# Variants of an antibody Fv against a bacterial fasciclin domain protein

The surface that this antibody Fv covered on its target, a bacterial fasciclin domain-containing protein, spanned helices, strands and loops. It included a patch of nonpolar side chains, several small polar residues and a scattering of lysines.

Target sequence: MTDIIDTTIQAGSLNTLVTAIETASLVNILKGTGPFTLFAPTDDAFGKLPKGVVNELLKDISKLKKILAYHVLTGKVMAAAITKMKTIKTVESSKIKINVPTDTKNIKVNDSIVTTFDVAADNGVIHIIDTVLTPASILL

Starting Fv: VH: QVQLQESGPGLVKPSQTLSLTCSFSGFSLSTPDVAVGWIRQPSGKGLEWLAHILLDDLKEYNPSLKSRLTISKDTSKNQVSLKITSVTAADTAVYFCAHRDLRKQAFDYWGQGTLVTVSS VL: DIQMTQSTSSLSASVGDRVTITCRASQSIDGDLNWYQQKPGKAVKLLIYYASKLQSGVPSRFSGSGSGTDYTLTISSLQQEDFATYFCQQDWDYPETFGQGTKLEIK

Here is the predicted structure of the unmutated complex.
């Protein structure tokens, strides 16, 4: 059985996210009972941030934790449910917006495309995204 | 099983700092599905959300009061504190702490409240 | 801030009556609306969340409905213990805000 953290590690392309979760001391929390939903930015998604931003973020634990909590939902929110929603409140407590285009391709959470939906874990579900999500109160 | 209890000074003089404590049991703030919030009610008036805390140290404040509010958790105790600086008579109210269930997005268990009077 | 308005501040009713309490938001809140009951000297009690979902332990005579800006709480057959003040609260955007309350009094 593999939890969200083990599943994220096994993906192989989410290494920056794993480092961020470890640095923010959220590993044990996200290995908990859940269920949780994780919007997981790829290493390429982190690469879209301006030079040096990831390193600065890893040094600012309070900001890092707020950004990571913005990627987490309570509950197991599968793609089928997401496509019926206009917004979803995150653990960080502010909302992400859902954009489902008429052709149902390139479904977005905020401005981020979900590249892979419904990656199963024993305590939740992972949706892989192509851009790091930021709450409005944080400038990256 | 979820229980919260407020404690506070009862009487505070104007311009001082009001300090409140919420002691709780039956849940943990270390999980992403729970927050503890503070809400106040002046006599005969409505309820006003002040702040909440989750994940031990992730905090949100009512923007109208943010410059005077500090919320924090004592990690060695199941306690959350709220401080309000530079109090005036307008801060006289019953103060509640409440368990916020993030799946419901609602305050589903409340303490009994504690009255704080700001008076010379 | 989203303003929540309960147009009736006080309502008189008798045991057995069907009672409705209304709440209006200053903008659409898409069902992110909770109802609470407050009695003097007692902890505030959650009744309804997400506009229509009944909190565990709350009697089925309580129900909620509404969408967009307009929401109602209904008590289908009023009981003696239901005389209290009822508040709506939006959870759509920060800061979370409450209606001013509707006091339900015995007739």
């Amino acid at each position: 059985m593999t939890d969200i953290i083990d599943t994220t590690i096994q993906a192989g392309s989410l290494n920056t996210l794993v480092t961020a979760i470890e640095t923010a001391s959220l590993v044990n929390i996200l290995k908990g009972t859940g269920p949780f939903t994780l919007f997981a930015p790829t290493d390429d998604a982190f690469g879209k941030l301006p030079k040096g931003v990831v390193n600065e973020l890893l040094k600012d634990i309070s900001k890092l934790k707020k950004i990571l909590a913005y990627h987490v939902l309570t509950g197991k929110v599968m793609a089928a449910a997401i496509t019926k929603m206009k917004t979803i409140k995150t653990v960080e407590s502010s909302k992400i917006k859902i954009n489902v285009p008429t052709d149902t391709k390139n479904i977005k959470v905020n401005d981020s495309i979900v590249t892979t939906f419904d990656v199963a874990a024993d305590n939740g579900v992972i949706h892989i995204i192509d851009t790091v999500l930021t709450p409005a109160s944080i400038l990256l | 099983q979820v229980q919260l209890q407020e404690s506070g000074p009862g009487l505070v003089k104007p311009s001082q700092t009001l300090s409140l404590t919420c002691s709780f049991s039956g849940f943990s703030l270390s999980t992403p599905d729970v927050a503890v919030g503070w809400i106040r009610q002046p006599s005969g008036k409505g309820l006003e959300w002040l702040a909440h805390i989750l994940l031990d140290d992730l905090k949100e404040y009512n923007p109208s009061l943010k410059s005077r509010l500090t919320i924090s958790k004592d990690t060695s105790k199941n306690q959350v504190s709220l401080k309000i600086t530079s109090v005036t008579a307008a801060d006289t109210a019953v103060y509640f702490c409440a368990h916020r269930d993030l799946r419901k997005q609602a305050f589903d268990y409340w303490g009994q409240g504690t009255l704080v009077t700001v008076s010379s | 801030d989203i303003q929540m308005t309960q147009s009736t501040s006080s309502l008189s009713a008798s045991v057995g009556d069907r009672v409705t309490i209304t709440c209006r938001a200053s903008q659409s809140i898409d069902g992110d609306l909770n109802w609470y009951q407050q009695k003097p000297g007692k902890a505030v009690k959650l009744l309804i969340y997400y506009a229509s979902k009944l909190q565990s332990g709350v009697p089925s005579r309580f129900s909620g409905s509404g969408s967009g800006t307009d929401y109602t709480l209904t008590i289908s057959s009023l009981q003696q213990e239901d005389f209290a003040t009822y508040f709506c609260q939006q959870d759509w955007d920060y800061p979370e805000t409450f209606g001013q309350g509707t006091k339900l009094e015995i007739k």

Every structure and binding outcome described here was computed, and none was measured. Binder residues are marked VH or VL, and numbering runs sequentially along each chain.

At the start, CDR-H1 and CDR-H2 lay against target I29, F36 and V91, while CDR-H3 reached target G34, T74 and K89. VH D57 and E60 formed salt bridges with target K65 and K66, respectively, as did VL D91 and D32 with target K89 and K95. Each mutant was compared with the working design, meaning the best design up to that point.

1. The edit VH S30T added a methyl group to a CDR-H1 serine that grazed target I29. It was predicted to hurt binding badly and was dropped. The mutant could not be placed on the target with confidence. So slight a contact does not explain the loss, though threonine's branch next to the backbone may have disturbed the loop.

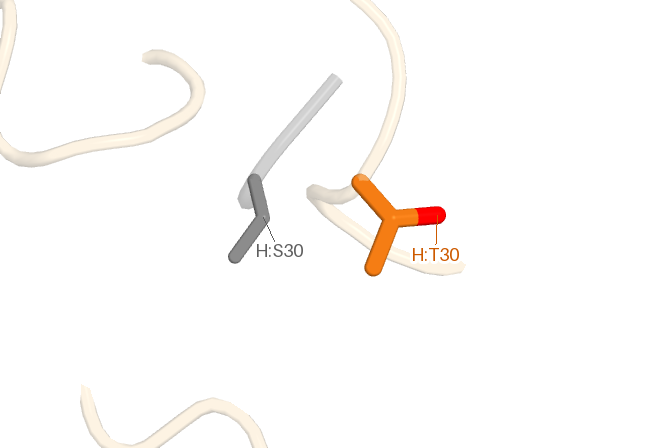
VH S30T, with the old side chain gray and the new one orange; target residues, blue in close-ups, are too distant to appear here. The close-ups each come from a single predicted structure, whose polar contacts are dashed; only those that persist from model to model count as bonds in the text.

2. VL W92D replaced a CDR-L3 tryptophan that rested against target K95 and made a backbone hydrogen bond to it. The modelled interface was better than the working design's, and the edit was kept. The aspartate formed a salt bridge with target K95, while VL Y94 lost its hydrogen bond to target S93. Pairing the lysine's charge was probably worth more than covering it with a ring.

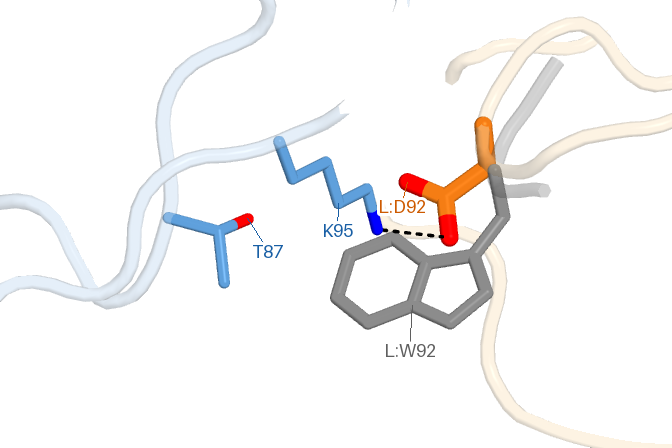
VL W92D beside target T87 and K95.

3. VH P32S changed the CDR-H1 proline that sat against target I29, F36 and V91. The predicted hold on the target became far looser, so the proline stayed. No reliable binding arrangement emerged. A small, polar serine probably covered the nonpolar patch poorly.

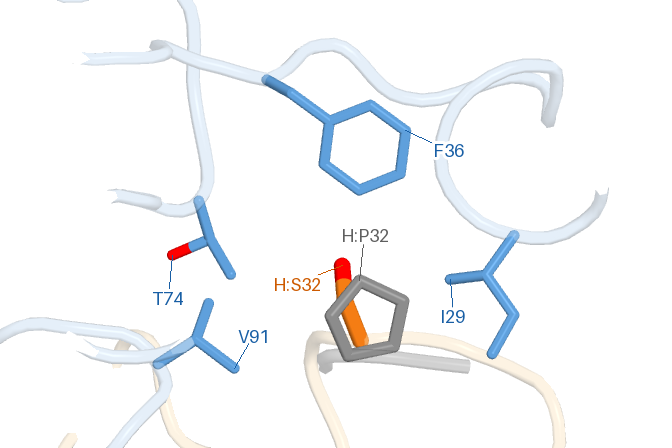
VH P32S with target I29, F36, T74 and V91.

4. VH L55E put an acid in place of a CDR-H2 leucine that contacted target I29 and made a backbone hydrogen bond to target K65. The substitution sharply reduced predicted affinity and was discarded. The mutant's position on the target was uncertain. Even with a lysine nearby, pressing a carboxylate against isoleucine was probably costly, since charged groups resist losing their surrounding water.

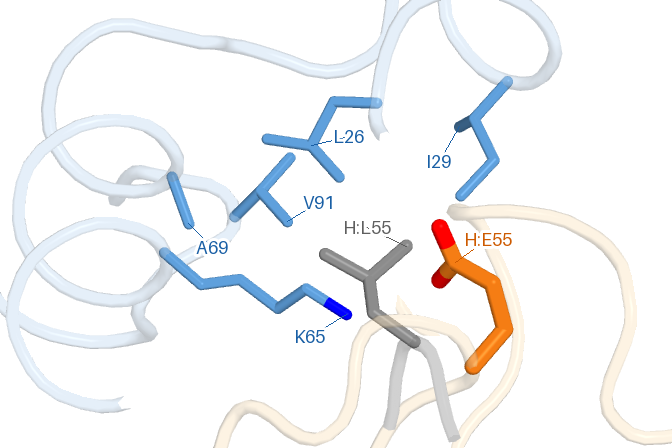
VH L55E, laid onto the earlier design's pose, with target L26, I29, K65, A69 and V91.

5. VH L102I moved the branch point of a CDR-H3 side chain that lightly touched target T74 and V91. With it in place, the target was predicted to be engaged about as well as before, and leucine was retained. Isoleucine brushed the same residues plus target T90 and S93, apparently too lightly to matter.

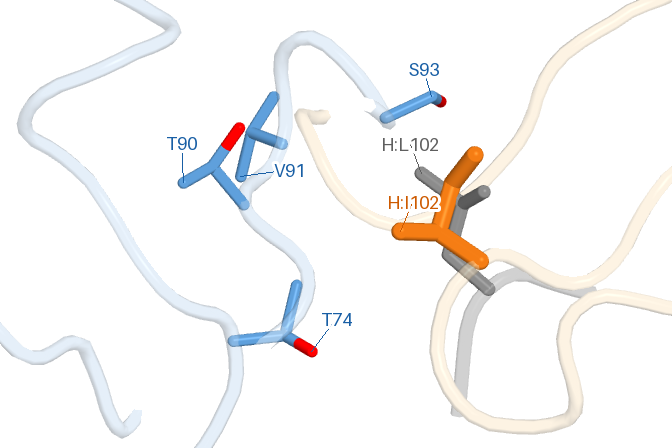
VH L102I near target T74, T90, V91 and S93.

6. VH P32F put an aromatic ring where proline met target I29, F36 and V91. This helped predicted binding and was carried forward alongside VL W92D. Phenylalanine preserved those contacts and also reached target L26, L30 and V72. It probably filled the nonpolar space between helix and strands more completely, shielding more of it from water.

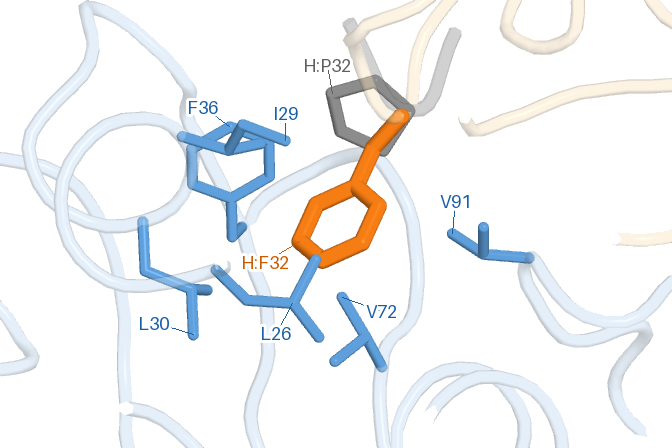
VH P32F among target L26, I29, L30, F36, V72 and V91.

7. VH F32K exchanged that phenylalanine, seated among target L26, I29, L30, F36, V72 and V91, for lysine. The computed interface was far worse, and the edit was rejected. No dependable pose was found. Lysine has a long hydrocarbon stem, but its charged tip probably had no suitable partner in the patch.

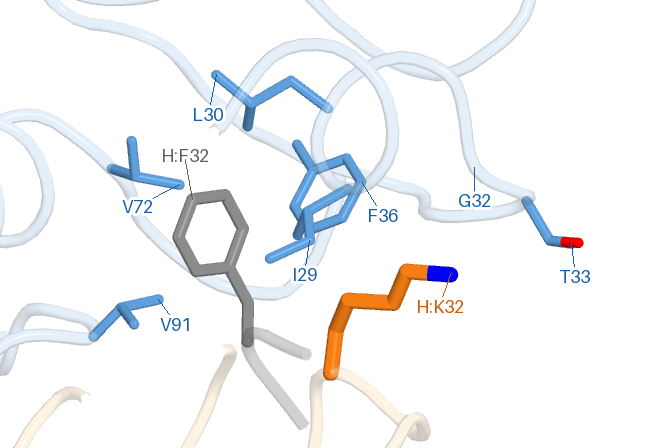
VH F32K with target I29, L30, G32, T33, F36, V72 and V91.

8. VH D33Y enlarged the neighbouring CDR-H1 aspartate, which skimmed target F36 and T74. The modelled hold was looser, so aspartate stayed. Tyrosine only grazed target T74. VH L55 and L102 gained packing against target V91, but VH F32 lost target I29, L30 and V72 while picking up T74. The added bulk may have pushed the phenylalanine out of its seat.

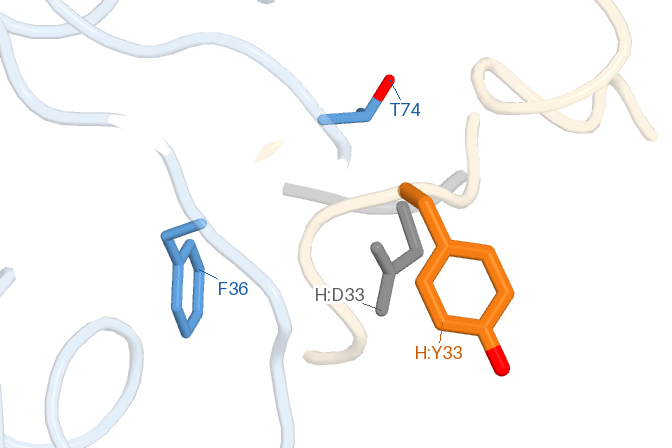
VH D33Y beside target F36 and T74.

9. VH F32N replaced the ring covering the target's nonpolar patch with a short amide. Predicted affinity fell steeply, and phenylalanine was retained. The complex could not be modelled with confidence. As with serine and lysine, a polar group seemed ill suited to these hydrocarbon surroundings.

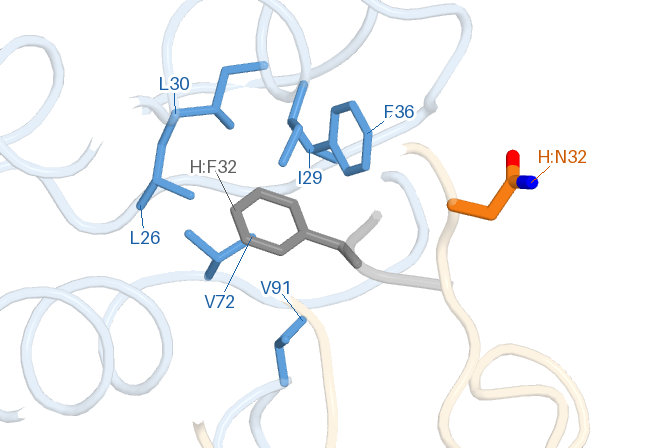
VH F32N, laid onto the earlier design's pose, with target L26, I29, L30, F36, V72 and V91.

10. VH L54V shortened a CDR-H2 leucine that by now made only glancing contact with target V91. The mutant was expected to engage the target about as well as the working design and was not adopted. Valine had no consistent contact, while VH L58 gained packing against target K65 and A69. The leucine's contact had probably contributed little.

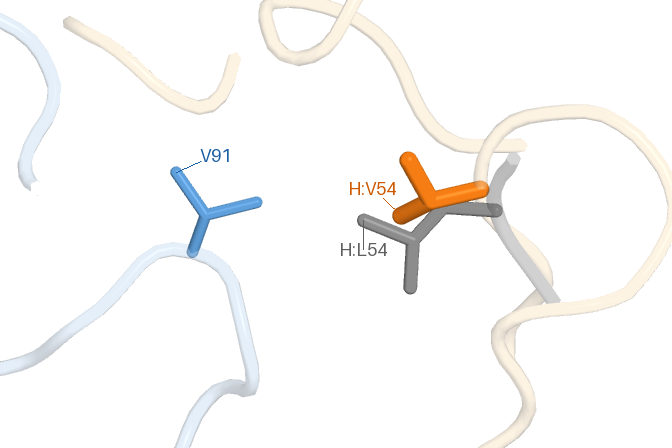
VH L54V near target V91.

11. VH R103Q removed the charge from a CDR-H3 residue that lay against target T74 and hydrogen-bonded to the backbone of target P35. It neither helped nor hurt predicted binding appreciably, so arginine stayed. Glutamine kept both interactions and added a hydrogen bond to the backbone of target G75. A long, hydrogen-bonding side chain apparently sufficed, charged or not.

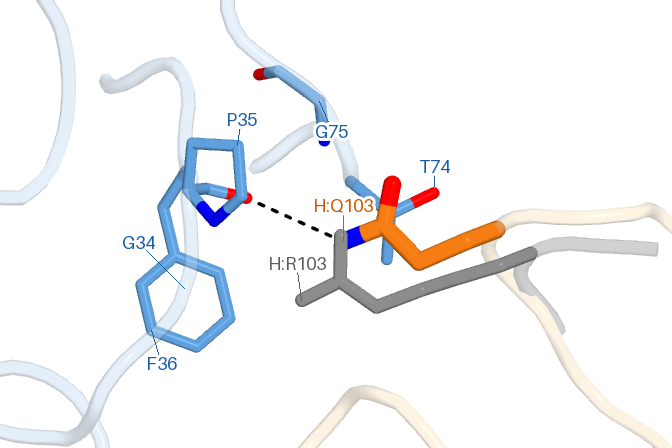
VH R103Q with target G34, P35, F36, T74 and G75.

12. VH R100Q neutralised a CDR-H3 arginine close to the like charge of target K89. The computed interface was roughly equal to the working design's, and the edit was left out. Glutamine made no lasting contact with the target. The repulsion may have been mild to begin with, perhaps offset by nearby VL D91.

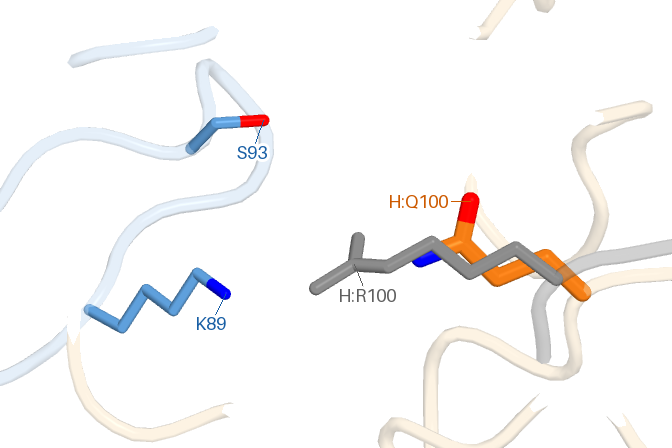
VH R100Q near target K89 and S93.

13. VH L102I was tried again, now with VH F32 present and the leucine grazing only target T74. The predicted hold was about the same, and leucine again remained. Isoleucine kept that faint contact, and VH Q105 gained a hydrogen bond to target K89 without evident benefit. This position seemed too loosely packed to distinguish the isomers.

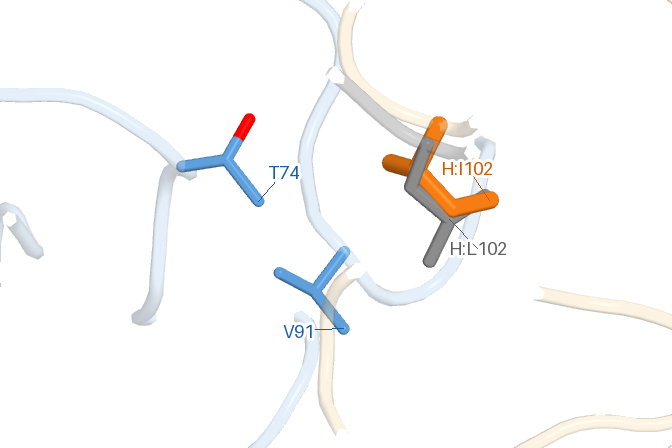
VH L102I with target T74 and V91.

14. VH L54Y placed a large aromatic side chain where leucine brushed target V91. It greatly reduced predicted affinity and was dropped. Tyrosine nevertheless settled against target V91, and VH L58 against target K65, so the contacts do not explain the loss. Since valine was tolerated, the ring's bulk or its hydroxyl may have been at fault.

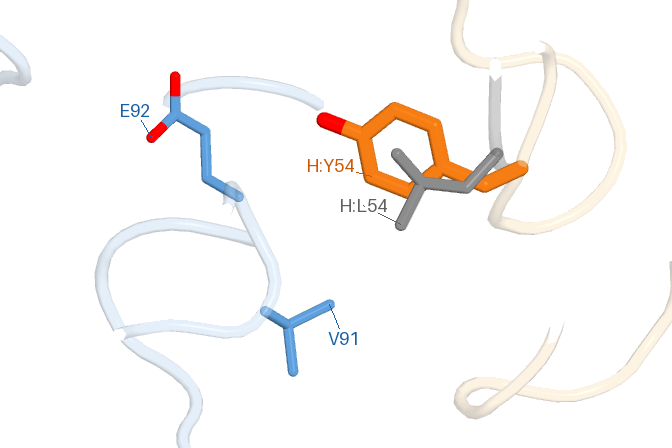
VH L54Y beside target V91 and E92.

15. VH S30F introduced phenylalanine at the CDR-H1 serine that skirted target I29. With it in place, the target was predicted to be engaged better, and the edit was kept. The ring itself still only grazed target I29, but VH L58 gained packing against target K65, and VH L102 against target V91. The benefit may have been indirect, through a small change in how the Fv sat.

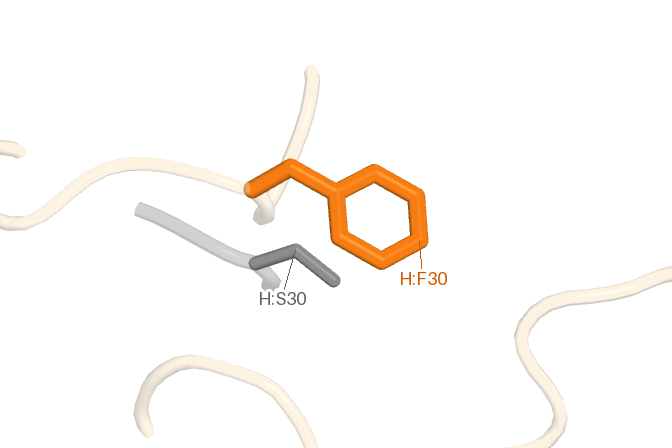
VH S30F, with no target residue near enough to be drawn.

The best design overall combined VH S30F/P32F with VL W92D. It was predicted to bind far better than the starting Fv, and its interface was modelled with confidence.

Final Fv: VH: QVQLQESGPGLVKPSQTLSLTCSFSGFSLFTFDVAVGWIRQPSGKGLEWLAHILLDDLKEYNPSLKSRLTISKDTSKNQVSLKITSVTAADTAVYFCAHRDLRKQAFDYWGQGTLVTVSS VL: DIQMTQSTSSLSASVGDRVTITCRASQSIDGDLNWYQQKPGKAVKLLIYYASKLQSGVPSRFSGSGSGTDYTLTISSLQQEDFATYFCQQDDDYPETFGQGTKLEIK

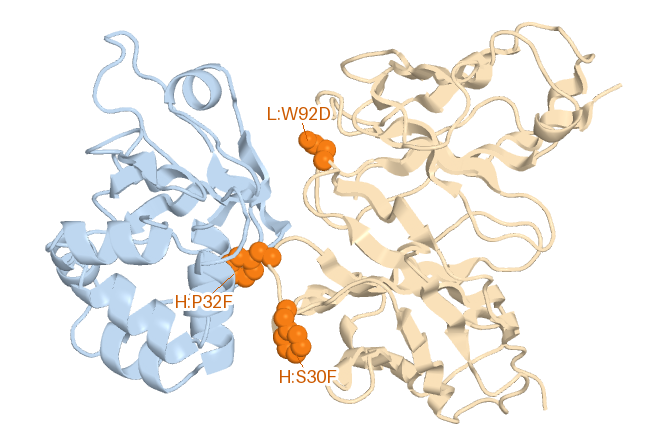
The whole final complex, with the target pale blue, the binder pale orange, and the side chains of VH S30F/P32F and VL W92D as orange spheres.

The predictions favored, above all, nonpolar cover for the patch formed by target L26, I29, L30, F36, V72 and V91. Phenylalanine was the best residue tried at VH 32, supported by leucine at VH 55. Phenylalanine was also preferred at VH 30, for less clear reasons.

Around the patch, the favored design met lysines with acids: VH D57 and E60 paired with target K65 and K66, VL D91 and E96 with target K89, and VL D92 with target K95. Only the last of these pairings was tested by an edit. There was more freedom elsewhere, with valine tolerated at VH 54, isoleucine at VH 102, and glutamine at VH 100 or 103.

The predictions argued against polar or charged side chains at VH 32, glutamate at VH 55, threonine at VH 30, and tyrosine at VH 33 or 54.